User: A tyrosine near the N-terminus stands out at this site on the target, a plasmid maintenance system killer protein from Bacteroidota. My binder is a nanobody, numbered sequentially rather than by an antibody scheme.

Target: MIYSITHKGLKKYWTKDDSSKLPSEMIDRIREILDIIDSVEEVPQDFEPFKGLRLHPLKGKLKGFWSVDVTGNYRIIFRFESKNAYDLDLLDTH

Starting nanobody: QVQLVESGGGLVQAGGSLRLSCAASGRTRSIVAMGWFRQAPGKEREIVGAIDWKSGSTYYADSVRGRVTISRDYAQNTVYLQMNSLKPEDTAVYYCAALLVATNPNNVREEDYDYWGQGTQVTVSS

Co-folded model of the target and the binder:
Amino acid sequence: MIYSITHKGLKKYWTKDDSSKLPSEMIDRIREILDIIDSVEEVPQDFEPFKGLRLHPLKGKLKGFWSVDVTGNYRIIFRFESKNAYDLDLLDTH
Amino acid sequence: QVQLVESGGGLVQAGGSLRLSCAASGRTRSIVAMGWFRQAPGKEREIVGAIDWKSGSTYYADSVRGRVTISRDYAQNTVYLQMNSLKPEDTAVYYCAALLVATNPNNVREEDYDYWGQGTQVTVSS
């Protein structure tokens, strides 16, 4: 389940159904990804059906985060422990 | 997307006990914490306590610690506030609140809470 969200636009969307702070072209994809992250109990195992997300662990400054693809340039990152997802963030990888 | 209904408020004599309930409905699977807040006449709203929904870990404000207990019925989506040794200064409207995203230790900041009940009046007579 989603426990914490760092990104204010994602938080507003998740908690209030208010997508006004997110890129409008990504809303449906973001919602799909959030629903998947909320439903999973084990990472990486429960992402196996979703190969298009390209789930992978991050390194360096973001060690401890997983990354999934929103679009070619945007990622959702999160930490995962004990069936809960933490510190969800939306990053632009330009 | 979450509805909260408080019940159990009323008039009680000083030294008495009262149990408040808050039933949650709607998008209850996304709740990470529940909080109890109160607002006395002429005062700002303050936290009474909070409970982490999954772990059951509780936080209590210093003004009520040792006199209140927060518990949950996870299956019924209900949180309880048991209040004992009530004092006239405990007179307030008591609010239940739900937090869908954790943002701080012990979930004590009212501005972080996403959904609120309408409140229930507790009056403690001397």

How do they meet?

Model: Every structure and outcome here is computed, and none is measured. The tyrosine is target Y3, which touches binder V32 in CDR1 and hydrogen-bonds to D52 in CDR2 and, through the backbone, to A102 in CDR3. Binder R27, L100, V101, D114 and Y115 meet the target helix around W14 and T15. Each round is compared with the parent sequence, the best design so far.

User: What do the swaps S30L in CDR1 and Y115I in CDR3 do together?

Model: They come out far behind in the prediction. Binder S30 only grazes target M1 and W14, while Y115 hydrogen-bonds to the backbone of target T15. Isoleucine cannot offer that side-chain bond, but the variant has no reliable placement, and neither swap can be singled out.

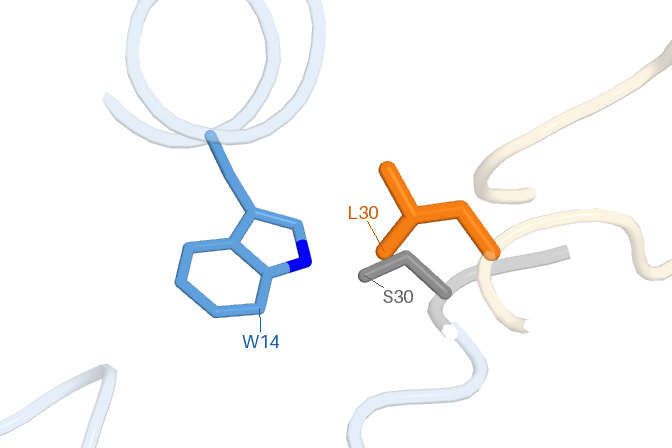
S30L near target W14, with the old side chain gray, the new one orange and target residues blue. These views use one predicted model apiece and draw its polar contacts as dashes; the discussion ignores those that don't recur across predictions.

User: How about V32I in CDR1 with A102D in CDR3?

Model: This pair also lands far behind. Binder V32 rests against target M1 and Y3, and A102 lies against Y3 while pairing with its backbone. Added bulk or charge may disturb that fit, though without a dependable model the cause stays open.

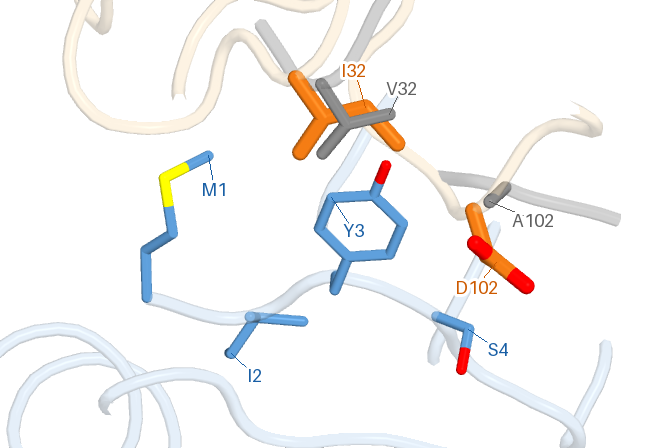
V32I and A102D beside target M1, I2, Y3 and S4.

User: And L100F in CDR3?

Model: It comes out behind. Binder L100 leans on target T15, and a rigid aromatic ring may suit that spot less well than leucine. The variant's position is too uncertain to tell.

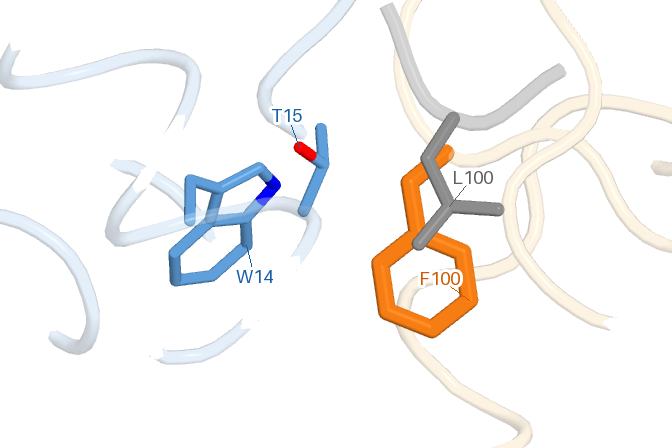
L100F near target W14 and T15.

User: What if S30L is paired with D52E in CDR2?

Model: The prediction puts that far behind, so the starting design remains the parent sequence. Binder S30 has little contact to lose, while D52 hydrogen-bonds to target Y3. Glutamate's extra carbon might misplace that bond, but no trustworthy complex emerges to separate the two effects.

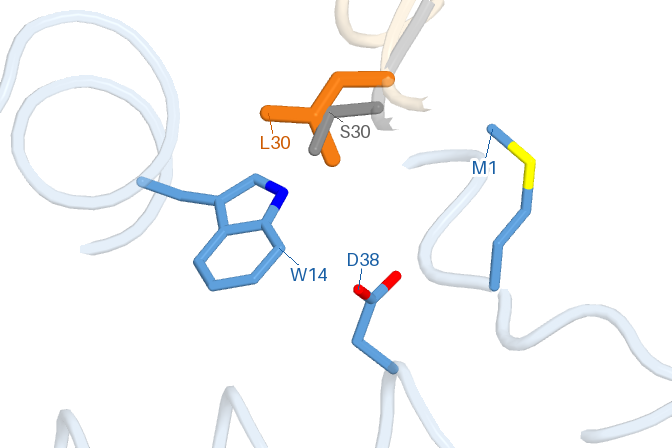
S30L with target M1, W14 and D38.

User: What happens with N107I in CDR3?

Model: It comes out ahead and is carried forward. Binder N107 has no consistent contact, and I107 only brushes target Y3, but the whole nanobody shifts. Binder R27 gains a hydrogen bond to the target T15 backbone and a salt bridge with D17, and binder R29 settles against target W14. Meanwhile binder D52 loses its bond to Y3, L100 leaves T15, and V101 leaves K11. The benefit probably comes from this rearrangement more than from the isoleucine's own contact.

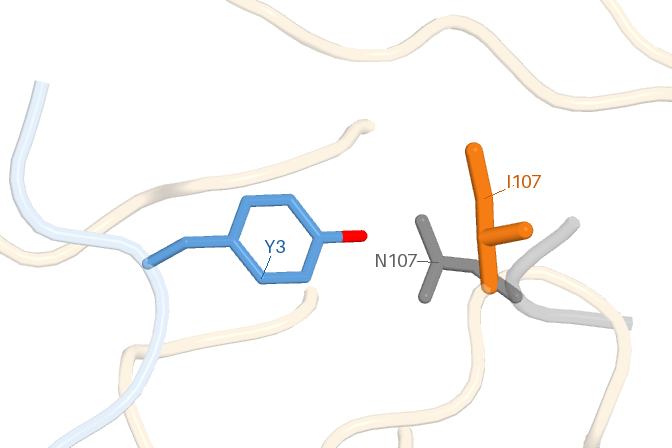
N107I near target Y3, with the old binder laid onto the new pose.

User: How does S30N fare on that parent sequence?

Model: It falls far behind. Binder S30 now skims target W14 and T15, and with asparagine the nanobody cannot be placed reliably. Such light contacts do not explain so large a drop.

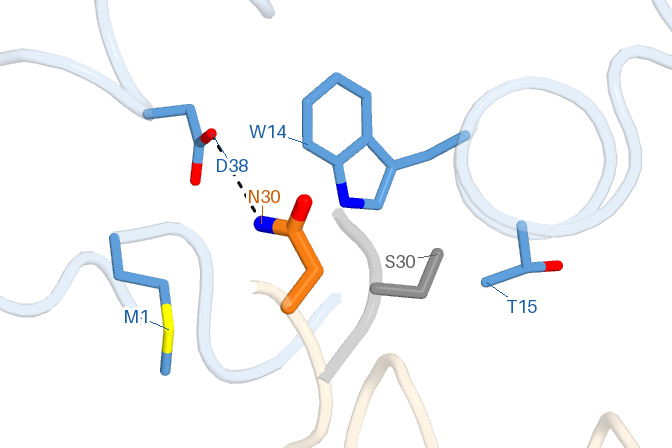
S30N with target M1, W14, T15 and D38.

User: What about V101H in CDR3?

Model: Histidine comes out far behind. Binder V101 nestles between the target's N-terminal stretch, I2 through I5, and helix residues W14 and T15. A larger, more polar ring plausibly fits poorly in this largely nonpolar recess, although the variant gives no firm structure to check.

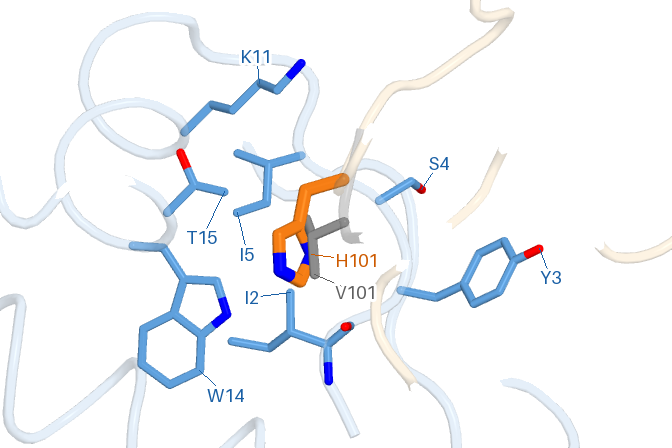
V101H among target I2, Y3, S4, I5, K11, W14 and T15.

User: And P105E, further along CDR3?

Model: That swap ends up behind in the prediction. Binder P105 sits against target Y3 and S4, whereas glutamate touches Y3 and Y86. The nanobody shifts, recovering the contacts lost with N107I and giving up those gained by binder R27 and R29. Proline's rigidity may help hold the newer arrangement.

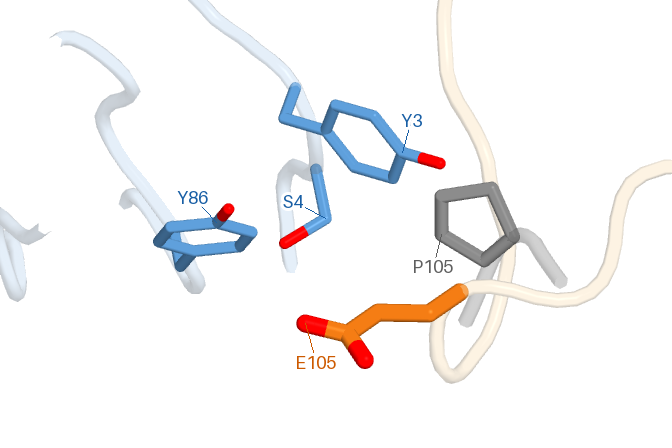
P105E beside target Y3, S4 and Y86.

User: What does A102D do by itself?

Model: It comes out ahead and joins the parent sequence. In the current pose, binder A102 pairs its backbone with target I5. Aspartate keeps that bond and adds a salt bridge to target K11, a likely source of the gain. Elsewhere, binder K54 trades hydrogen bonds to the backbones of target D38 and V40 for a salt bridge with E41, and binder V101 loses touch with S4. The earlier round with A102D included V32I and started from another pose, and either difference could matter.

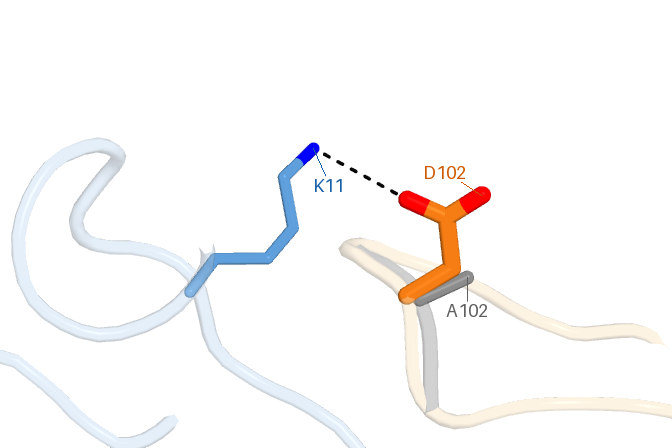
A102D next to target K11.

User: And S30L alone?

Model: The prediction leaves it far behind. Binder S30 has only glancing contact with target W14 and T15, and the leucine variant has no convincing placement. This parent sequence tolerates the swap poorly, for reasons the contacts do not reveal.

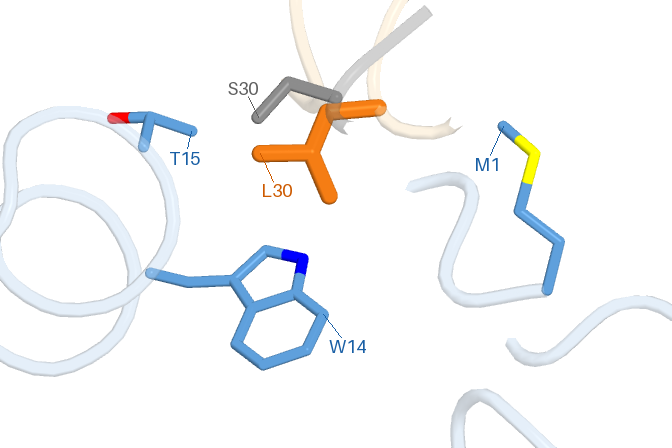
S30L with target M1, W14 and T15.

User: What about S55N in CDR2?

Model: Asparagine comes out ahead and is kept. Binder S55 simply touches target S82, while N55 hydrogen-bonds to that residue's backbone. The longer amide seems to reach a partner that serine misses.

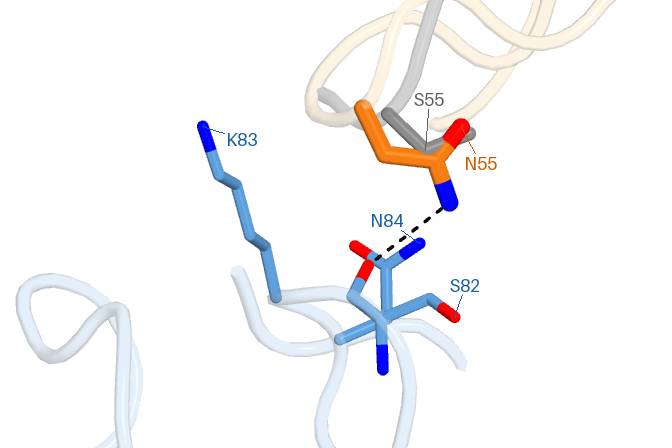
S55N beside target S82, K83 and N84.

User: How does its neighbor fare with K54T?

Model: Far behind in the prediction. Binder K54 lies along target M1 and E41 and forms a salt bridge with E41. Threonine still touches M1, and adds contact with Y3 and a hydrogen bond to N84, but it is short and uncharged. Those additions apparently cannot replace the charge pair.

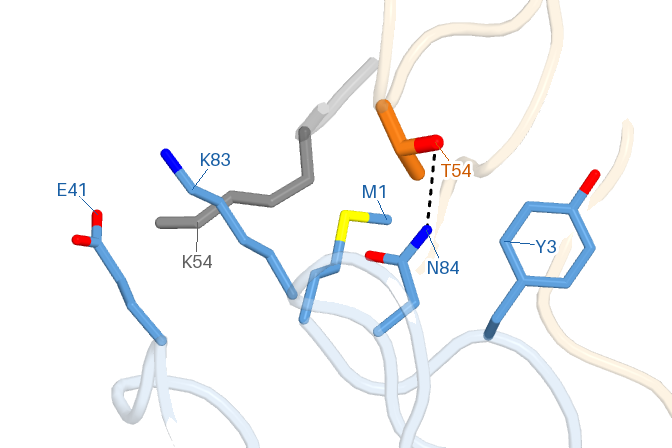
K54T among target M1, Y3, E41, K83 and N84.

User: What does L99V do near the base of CDR3?

Model: It comes out behind. Binder L99 just reaches target Y3, and the shorter valine makes no lasting contact. Binder R29 also ends up near target R31, positive against positive. Either could contribute, or leucine may help support the loop.

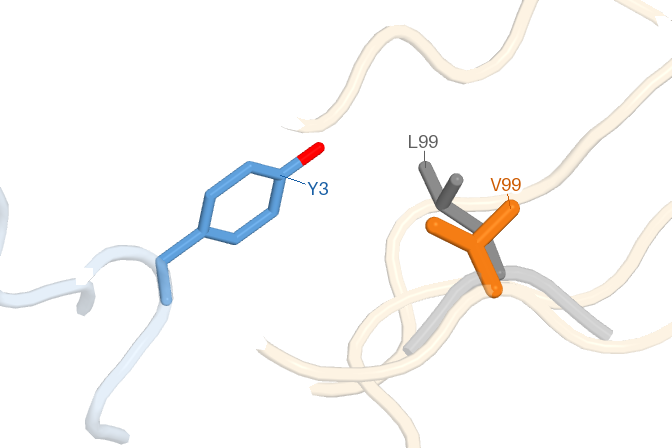
L99V near target Y3.

User: And L99P?

Model: Proline drops far behind, with no credible docking. Leucine's touch on target Y3 is light, so lost contact seems too small an explanation. Proline removes a backbone NH and restricts the chain, which may distort CDR3.

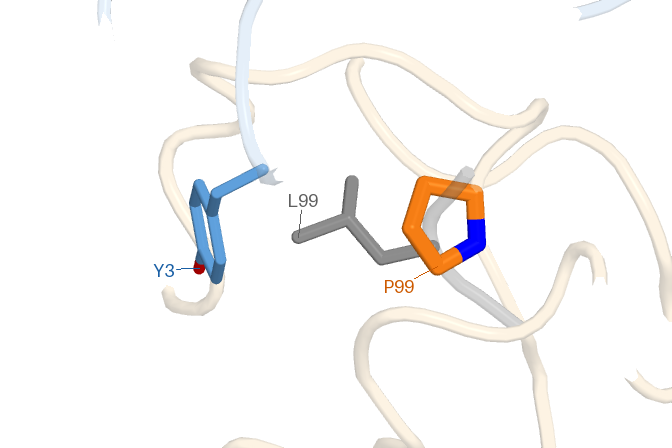
L99P near target Y3, with the variant laid onto the earlier design's pose.

User: What do S30L and D52E do together on the current parent sequence?

Model: The pair comes out ahead, and both swaps are carried forward. Binder L30 rests on target T15, which serine only skims. Binder D52 by now hydrogen-bonds to target N84, and E52 keeps that bond while also lying against Y3. Binder R29 loses its packing against target W14 and sits near R31, so that like-charge approach is evidently tolerable.

The same pair falls far behind on the starting design, which suggests that it depends on the swaps adopted since. Neither member earns the credit alone, because neither is tried singly on this parent sequence.

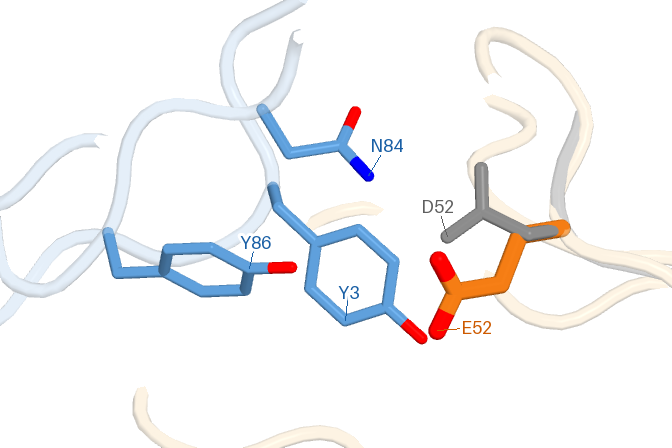
D52E beside target Y3, N84 and Y86.

User: What about I31P in CDR1?

Model: It comes out far behind in the prediction. Binder I31 makes only faint contact with target M1, and the proline variant cannot be positioned with confidence. A change in the shape of CDR1 is a plausible cause.

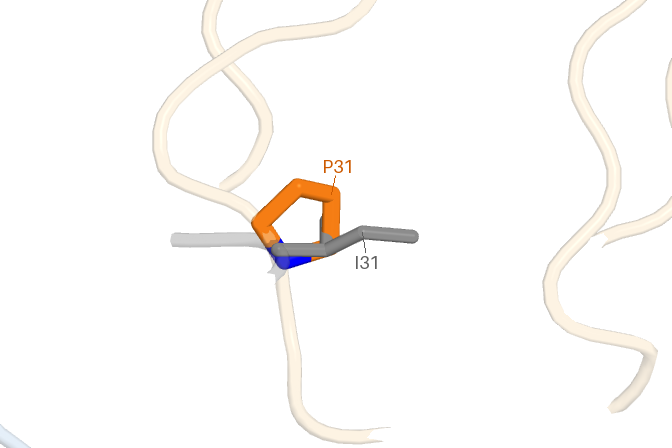
I31P, with no target residue close enough to be drawn.

User: Which design is best overall, and what does this target want?

Model: The best carries S30L, D52E, S55N, A102D and N107I. It comes out far ahead of the start in the prediction, with a confidently modelled interface.

Its sequence: QVQLVESGGGLVQAGGSLRLSCAASGRTRLIVAMGWFRQAPGKEREIVGAIEWKNGSTYYADSVRGRVTISRDYAQNTVYLQMNSLKPEDTAVYYCAALLVDTNPNIVREEDYDYWGQGTQVTVSS

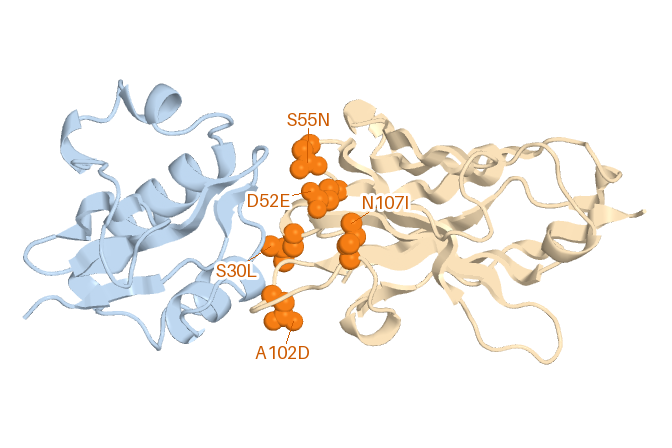
The whole final complex, with the target pale blue, the binder pale orange and side chains that differ from the start as orange spheres.

The predictions favor a nonpolar center, with a compact valine at binder 101 against target I2, I5, W14 and T15, and binder V32 and P105 against Y3. Around it they favor matched charges: binder D102 with target K11, binder K54 with E41, and binder R27 and R29 with D17. Hydrogen bonds complete the interface, from the binder D102 backbone to target I5, binder T103 to K11, binder E52 to N84, and binder N55 to the S82 backbone.

Isoleucine at binder 107 appears to help by changing the pose, and L30 with E52 is favored only once the other swaps are present. The predictions argue against rings at binder 100 and 101, asparagine at 30, proline at 31 or 99, shortening L99, replacing P105 with glutamate, and giving up the long, positive side chain at 54.